The target was the cyclophilin TM1367-like domain of a protein from Chloroflexota, possibly only one part of the full protein. Its binding site centered on the aromatic side chains of two tryptophans and a tyrosine, bordered by prolines, polar residues and loops with accessible backbone groups.

Target sequence: MTTIRIQIDEIEIYGTLDDSDTANAVVSVFPFSSSFNTWGDEIYFPIPIELDITNGQEVVLEGDIAYWPPGNALCIFYGQTPASRDGEIRAASEVSVIGSIQGDIQVLKSVNKRATINIELS

Starting binder, a 73-residue minibinder: SEFERAVEEAAKGLSASERRFVESQVEEFEDEEDEAQQKAFVEFVKKNPGKKLTLAALLSLFFGLMELARENQ

Predicted structure:
């Protein structure tokens, strides 16, 4: 388990990543800064790694941190997306869930899309 | 719009689910705040007719144009 700190402008939140090979590859690029986009209640941004995933999933949980191969992107889910149905949270296609946000995820609903996301080991 | 048509052209190589993602994302991106990014994207597509992009390449292009637009403000 690896603890990470995520900062966007004045918002500071923490998460944990598991010990999967995918999570370890993602951690290897930290500290990391990027612009990001939103897709409904999802933040996503590209990371400089290419990974295949196995046993991915489309339906995820609020607070999940996941890797999305089609976009070479790290994703944070904090609510429903345009792909969601009936209260589920659904990625655009299969993702590998590698961790989760700790604490009040709802602060992410007000992020400034022109900000920078910064992630580091905590 | 010209931006929407450019996005459709650039996305020709994508799967159906990837195109649906791009279409829904474009609806969220048609904020007037990023007109320069949209114009740059249209110019890219016009200069590269018939080019098919993977989703990762398309997103990298959008993110790169976003950064360039920020630098020119």
């Amino acid at each position: 388990m690896t603890t990470i700190r995520i900062q966007i402008d004045e918002i500071e939140i923490y998460g944990t990543l598991d010990d999967s090979d995918t999570a370890n590859a993602v951690v290897s690029v930290f500290p990391f800064s990027s612009s990001f986009n939103t897709w409904g209640d999802e933040i996503y941004f590209p990371i400089p790694i290419e990974l295949d995933i196995t046993n991915g999933q489309e339906v995820v949980l609020e607070g999940d941190i996941a890797y999305w191969p089609p976009g070479n992107a790290l994703c944070i889910f904090y609510g429903q997306t345009p792909a969601s149905r009936d209260g589920e949270i659904r990625a655009a296609s299969e993702v590998s869930v590698i961790g989760s946000i700790q604490g009040d995820i709802q602060v992410l609903k007000s992020v400034n899309k022109r900000a920078t996301i910064n992630i580091e080991l905590s | 719009s010209e931006f929407e048509r450019a996005v459709e052209e650039a996305a020709k190589g994508l799967s159906a689910s990837e195109r649906r993602f791009v279409e829904s994302q474009v609806e969220e991106f048609e904020d007037e705040e990023d007109e320069a990014q949209q114009k740059a994207f249209v110019e890219f597509v016009k200069k590269n007719p018939g080019k098919k992009l993977t989703l990762a390449a398309l997103l990298s292009l959008f993110f790169g144009l976003m950064e360039l637009a920020r630098e020119n403000q």

The binder met this site with helices 2 and 4. From helix 2, Phe21 lay against target Trp39, Tyr44, Trp68 and Ala92, while Ser24 and Gln25 supplied hydrogen bonds. From helix 4, Leu55, Ala56, Leu59 and Phe63 provided packing, and Arg70 reached a target loop.

All structures and outcomes here were computed, and none was tested in the laboratory. Each mutant carried one or two swaps in the binder and was compared with the reference, the best design up to that point.

## Mutant 1: position 70

Arg70Leu left computed binding about the same. Binder Arg70 had hydrogen-bonded to the backbone of target Arg114, while sitting near that residue's like charge. Leucine made no lasting contact, so losing the bond and relieving the repulsion may have cancelled out. The starting design remained the reference.

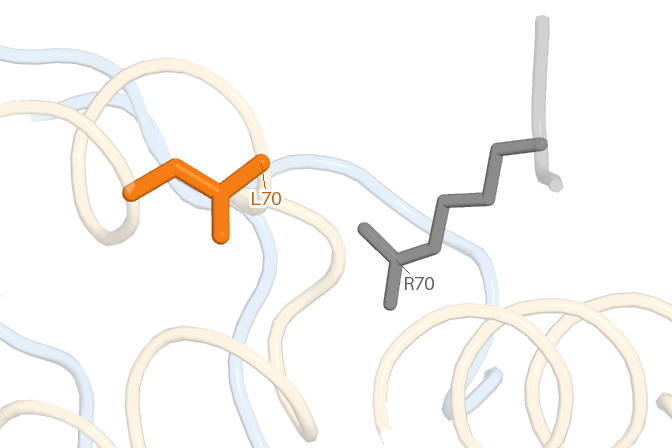
Arg70Leu, with the old binder laid onto the new pose, the old side chain gray and the new one orange; target residues, blue in these close-ups, are too distant to appear. Here and below, any dashes link polar atoms that lie close in one sampled model; the discussion ignores those that don't recur across predictions.

## Mutant 2: positions 27 and 29

Glu27Arg+Phe29Ile made no appreciable difference to the ranking and was set aside. Neither helix 2 position touched the target consistently, before or after, which probably explains why a charge reversal and the loss of a ring went unnoticed.

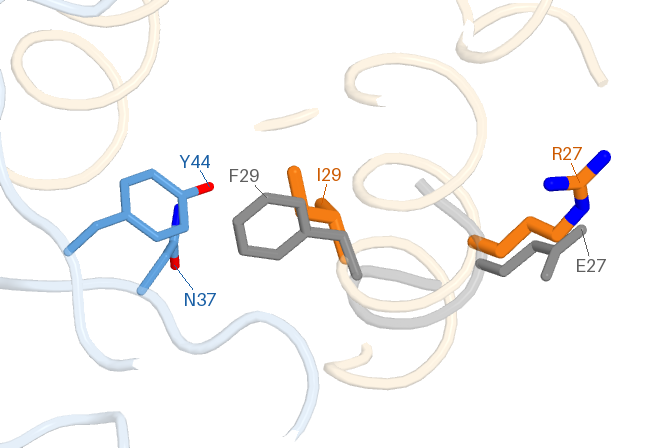
Glu27Arg+Phe29Ile, shown with target Asn37 and Tyr44.

## Mutant 3: positions 21 and 55

Phe21Val+Leu55Glu was strongly disfavored by the calculation, which could no longer place the binder reliably. Phe21 had covered the target's aromatic cluster, and Leu55 had rested on target Trp68 and Pro70. Valine is too short to span the same surface, and glutamate brings charge to a nonpolar patch. Either could have caused the decline.

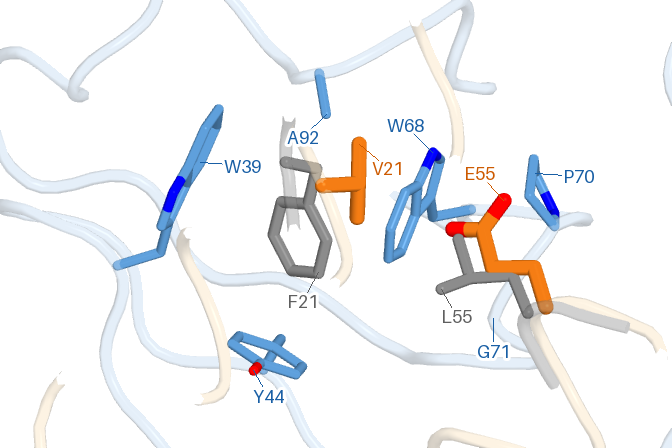
Phe21Val+Leu55Glu laid onto the earlier pose, with target Trp39, Tyr44, Trp68 and Pro70.

## Mutant 4: positions 17 and 29

With Ser17Arg+Phe29Ile, the modelled interaction held roughly steady. Ser17 had only grazed target Ala92. Arginine hydrogen-bonded to that residue's backbone, leaned on target Ser93 and formed a salt bridge with target Glu58, while binder position 29 stayed uninvolved. Polar contacts at an interface's edge compete with water, perhaps explaining why these earned nothing. The reference was unchanged.

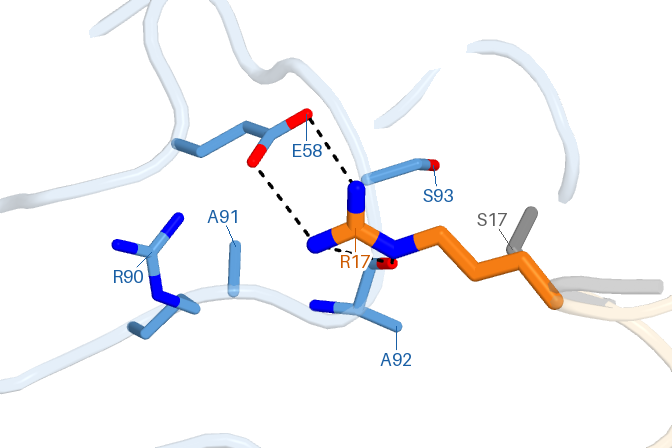
Ser17Arg, with target Glu58, Ala92 and Ser93.

## Mutant 5: positions 62 and 66

Phe62Met+Met66Lys ranked higher and became the reference. Neither residue at position 62 engaged the target steadily. Met66 had brushed target Ser35 and Asn37, whereas Lys66 made hydrogen bonds involving backbone groups with target Ser34 and Ser35. This polar edge plausibly suited lysine, although the two swaps were never separated.

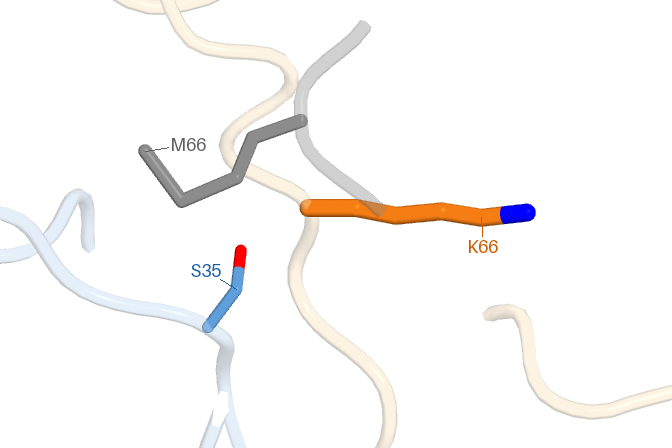
Met66Lys beside target Ser35, with the old binder laid onto the new pose.

## Mutant 6: positions 25 and 59

The predicted effect of Gln25Tyr+Leu59Met was negative. Gln25 had hydrogen-bonded to target Tyr44 and the Thr38 backbone while packing against Trp39 and Tyr44. The bulkier tyrosine kept only a glancing contact with Tyr44. Met59 touched target Trp68 as leucine had, but the binder shifted and its Ala56 left target Pro70 and Gly71. Losing glutamine's bonds seems the likelier cause.

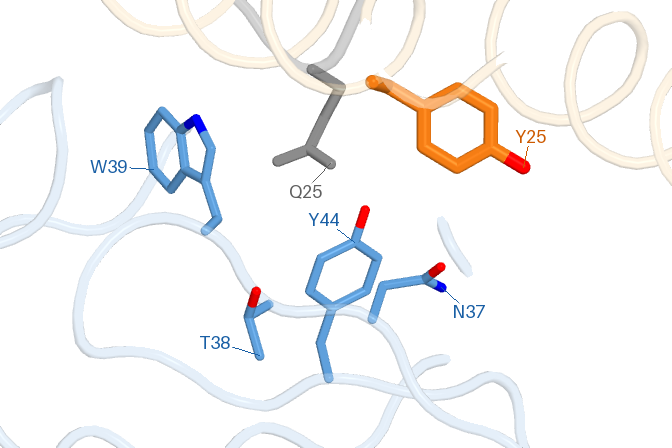
Gln25Tyr, with target Thr38, Trp39 and Tyr44.

## Mutant 7: positions 12 and 71

Computed binding went down with Lys12Ala+Glu71Lys. Position 12 lay in a binder loop and position 71 near the end of helix 4. Neither had a persistent partner on the target in either design, so the contacts did not explain this result.

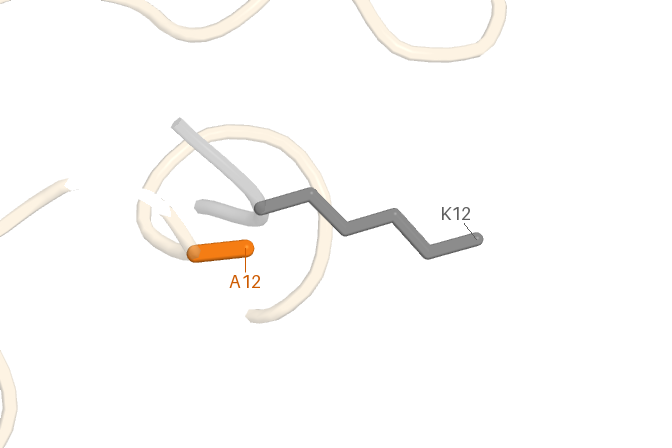
Lys12Ala, with no target residue near enough to be drawn.

## Mutant 8: positions 21 and 60

Phe21His+Ser60Leu ranked far lower, with no dependable binding arrangement. Histidine keeps a ring but is smaller and more polar than phenylalanine, probably a poor match for the target's aromatic cluster. Ser60 had just reached target Pro46, and a leucine there might have crowded the interface. Both explanations remained open.

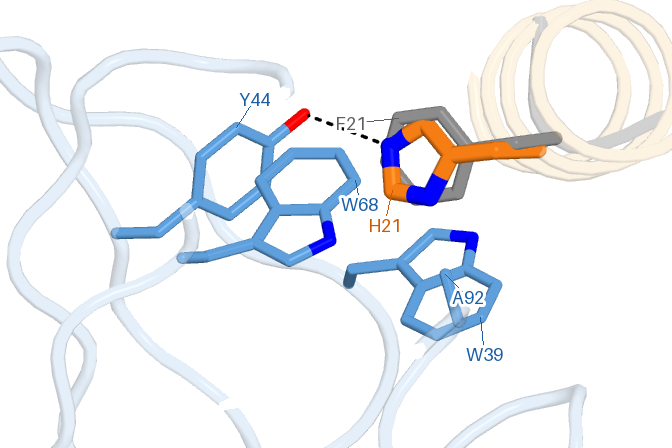
Phe21His, with target Trp39, Tyr44, Trp68 and Ala92.

## Mutant 9: positions 12 and 59

For Lys12Ala+Leu59Lys, the modelled interaction became much weaker and the binder's position uncertain. Lys12 had been clear of the target, but Leu59 had sat against target Trp68. Burying a charge there would probably be costly. Lys12Ala also appeared in the disfavored mutant 7, however, so it may have contributed.

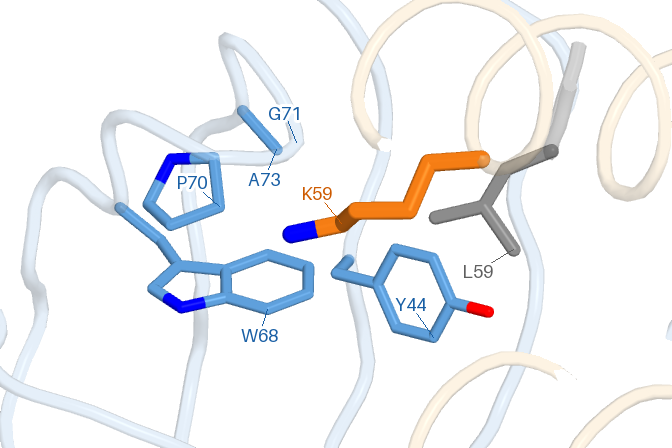
Leu59Lys laid onto the earlier pose, with target Tyr44, Trp68 and Pro70.

## Mutant 10: positions 28 and 63

Glu28His+Phe63Gln ranked level with the reference and was not kept. Binder Glu28 gave up a salt bridge with target Lys113, and histidine made only faint contacts. In this reference, Phe63 had packed against target Asn37. Glutamine instead hydrogen-bonded to target Ser34 and the Ser35 backbone and touched Pro46. Gains and losses may have balanced, and a ring at 63 was evidently not essential.

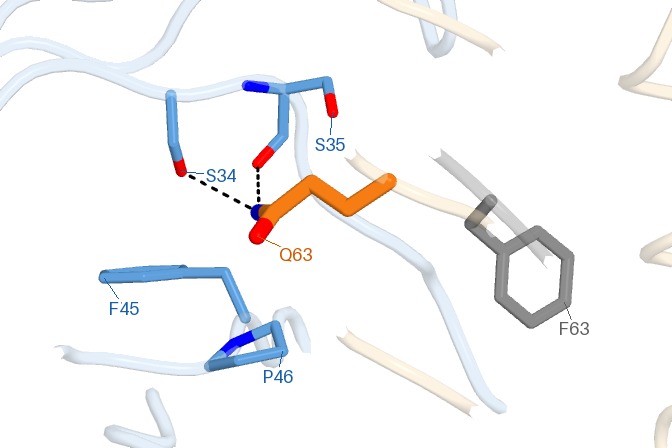
Phe63Gln with target Ser34, Ser35 and Pro46, the old binder laid onto the new pose.

## Mutant 11: position 18

Glu18His had a positive predicted effect and was carried forward. Near the start of helix 2, glutamate had scarcely reached target Pro70. Histidine packed against that proline and hydrogen-bonded to target Ser93, and binder Leu65 gained contact with target Tyr44. This lone swap earned the credit, probably because a polar ring could serve both neighbors in this pose.

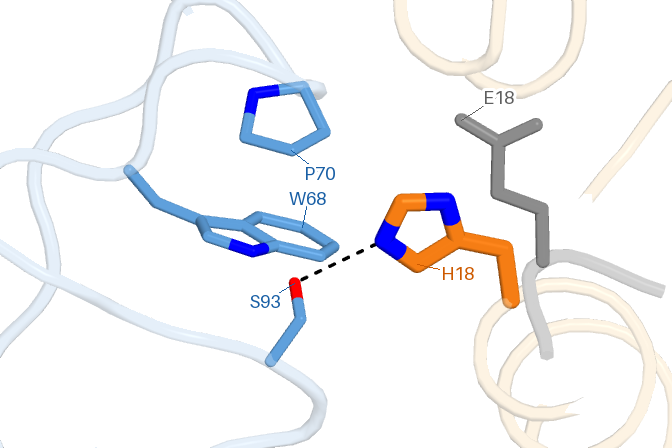
Glu18His, with target Trp68, Pro70 and Ser93.

## Mutant 12: positions 37 and 63

Gln37Glu+Phe63Leu sent computed binding sharply down. On binder helix 3, the previously idle position 37 gained a salt bridge with target Arg114. Leu63 added target Ser35, Phe36 and Pro46 to phenylalanine's Asn37 contact. But the binder moved, and its Leu65 lost target Phe36, Asn37 and Tyr44. The new contacts apparently could not compensate for the altered fit.

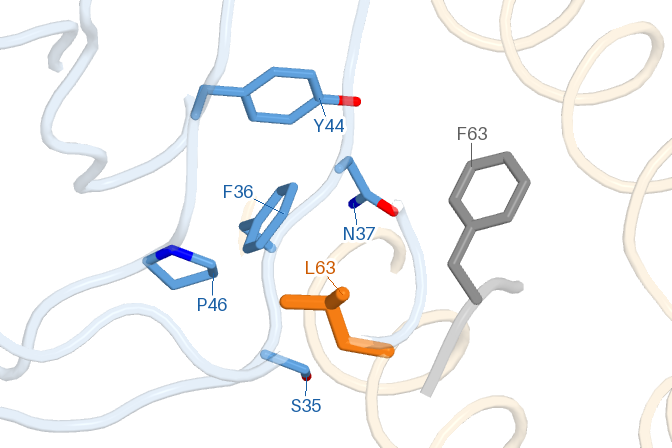
Phe63Leu, with target Ser35, Phe36, Asn37 and Pro46.

## Mutant 13: positions 13 and 63

The calculation heavily disfavored Gly13Leu+Phe63Leu. Loop position 13 stayed off the target, while Leu63 traded target Asn37 for Ser35, Phe36 and Pro46. The binder again shifted, pulling its Glu28 away from target Trp39 and Gly40. Phe63Leu was the shared suspect in mutants 12 and 13, though never tested alone. Since glutamine had been tolerated, leucine's branched, nonpolar shape may have been the trouble.

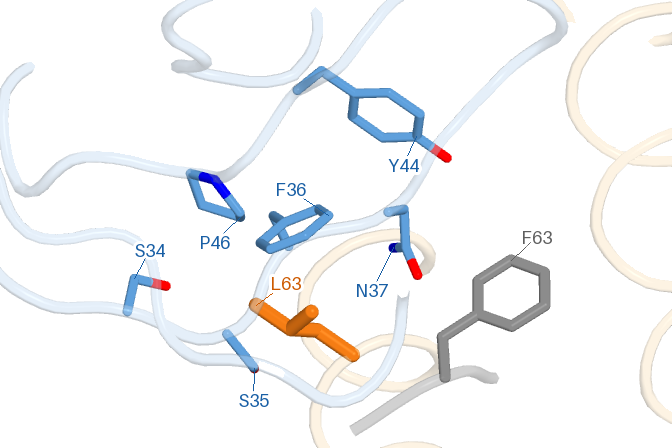
Phe63Leu, with target Ser34, Ser35, Phe36 and Pro46.

## Mutant 14: positions 28 and 55

Glu28Thr+Leu55Ala had a large negative predicted effect, and no trustworthy pose emerged. In the current reference, Glu28 had lain along target Trp39 and hydrogen-bonded to the Gly40 backbone, while Leu55 covered target Trp68 and Pro70. Both replacements were shorter, so both helices probably lost some grip.

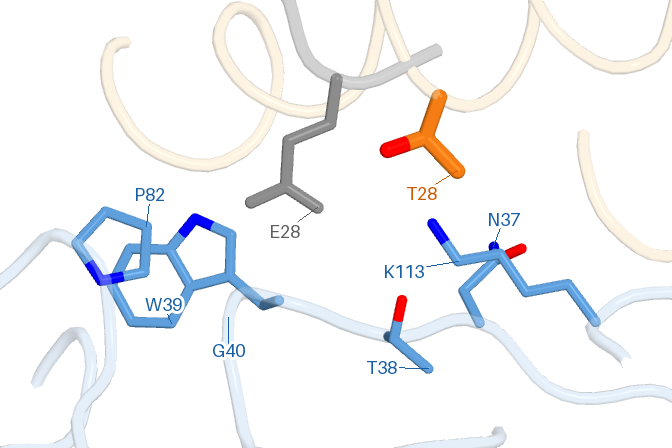
Glu28Thr, with target Trp39, Gly40 and Lys113.

## Mutant 15: positions 24 and 55

Ser24Gly+Leu55Ala fell far below the reference, and the binder's placement was unresolved. Glycine lacks the hydroxyl with which Ser24 had bonded to target Trp39, and it tends to destabilize helices. Alanine offers little cover for target Trp68 and Pro70. Every replacement of Leu55 had accompanied a steep decline, suggesting a need for nonpolar bulk, although each came with another interface swap.

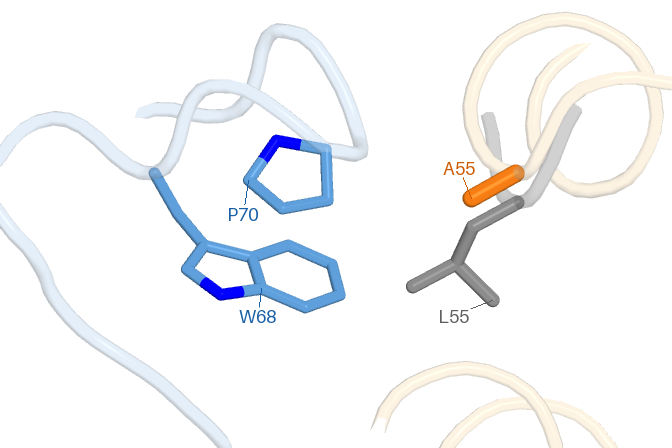
Leu55Ala, with target Trp68 and Pro70.

## Mutant 16: positions 28 and 56

The modelled interaction got weaker with Glu28Ser+Ala56Asn. Serine lost glutamate's hold on target Trp39 and Gly40, merely skimming Lys113. Asn56 kept alanine's backbone hydrogen bond to target Pro70 and its contact with Gly71, but lost Asn72. Binder Leu65 and Leu68 also shed contacts. Shortening residue 28 was a plausible cause, but not an isolated one.

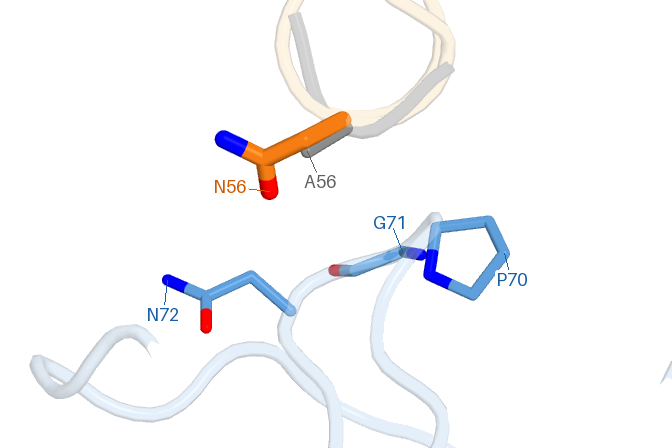
Ala56Asn, with target Pro70, Gly71 and Asn72.

## Mutant 17: positions 18 and 59

His18Asn+Leu59Ala raised computed binding greatly and became the reference. Asparagine gave up histidine's contacts with target Pro70 and Ser93. Leu59 had only lightly touched target Tyr44 and Trp68, yet the smaller alanine packed against Trp68. The binder repositioned: its Arg20 reached target Ala83, Ser24 met Pro82, and Glu28 hydrogen-bonded to Thr38, while its Ala56 lost the backbone bond to Pro70. Less bulk at 59 may have allowed a better seating, although the asparagine could also have contributed.

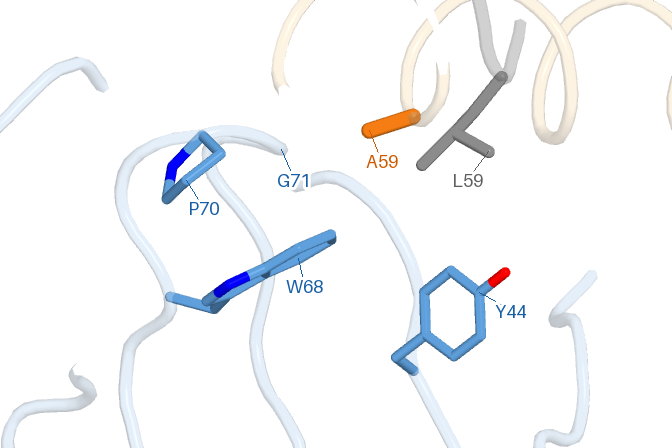
Leu59Ala, with target Tyr44, Trp68, Pro70 and Gly71.

## What the target favors

Mutant 17 was the best design overall, ranking far above the start with a confidently predicted interface. It differed from the start by Glu18Asn+Leu59Ala+Phe62Met+Met66Lys.

Final sequence: SEFERAVEEAAKGLSASNRRFVESQVEEFEDEEDEAQQKAFVEFVKKNPGKKLTLAALASLMFGLKELARENQ

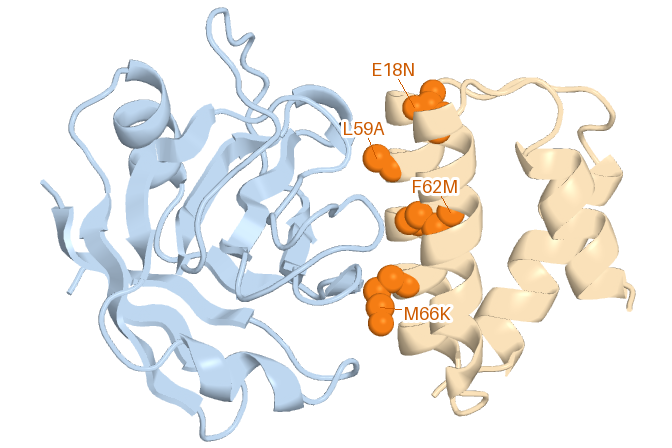
The final complex, with the target pale blue, the binder pale orange and the side chains that differ from the start as orange spheres.

The predictions favored a nonpolar center: a large aromatic at binder position 21 against target Trp39, Tyr44, Trp68 and Ala92, leucine at 55 over Trp68 and Pro70, and small alanines at 56 and 59. Binder Phe63 finished against target Tyr44, Phe45, Pro46 and Gly71, though glutamine had been tolerated there in an earlier design.

Around that center, they favored polar side chains able to reach their partners. Binder Ser24, Gln25 and Glu28 hydrogen-bonded along target Thr38 to Gly40, with Gln25 also engaging Tyr44. Binder Lys66, Glu67 and Arg70 together met target Ser35, Asn37 and the loop from Lys113 to Thr116, although Arg70 had been dispensable at the start. Histidine at 18 helped one pose but was not needed in the last.

The calculation disfavored designs with charge at 55 or 59, smaller residues at 21 or 55, tyrosine at 25, leucine at 63, or serine or threonine at 28. All these came in paired swaps, so individual blame remained an inference. New salt bridges at the rim brought no predicted gain, and the fit of the two helices as a whole appeared to matter more.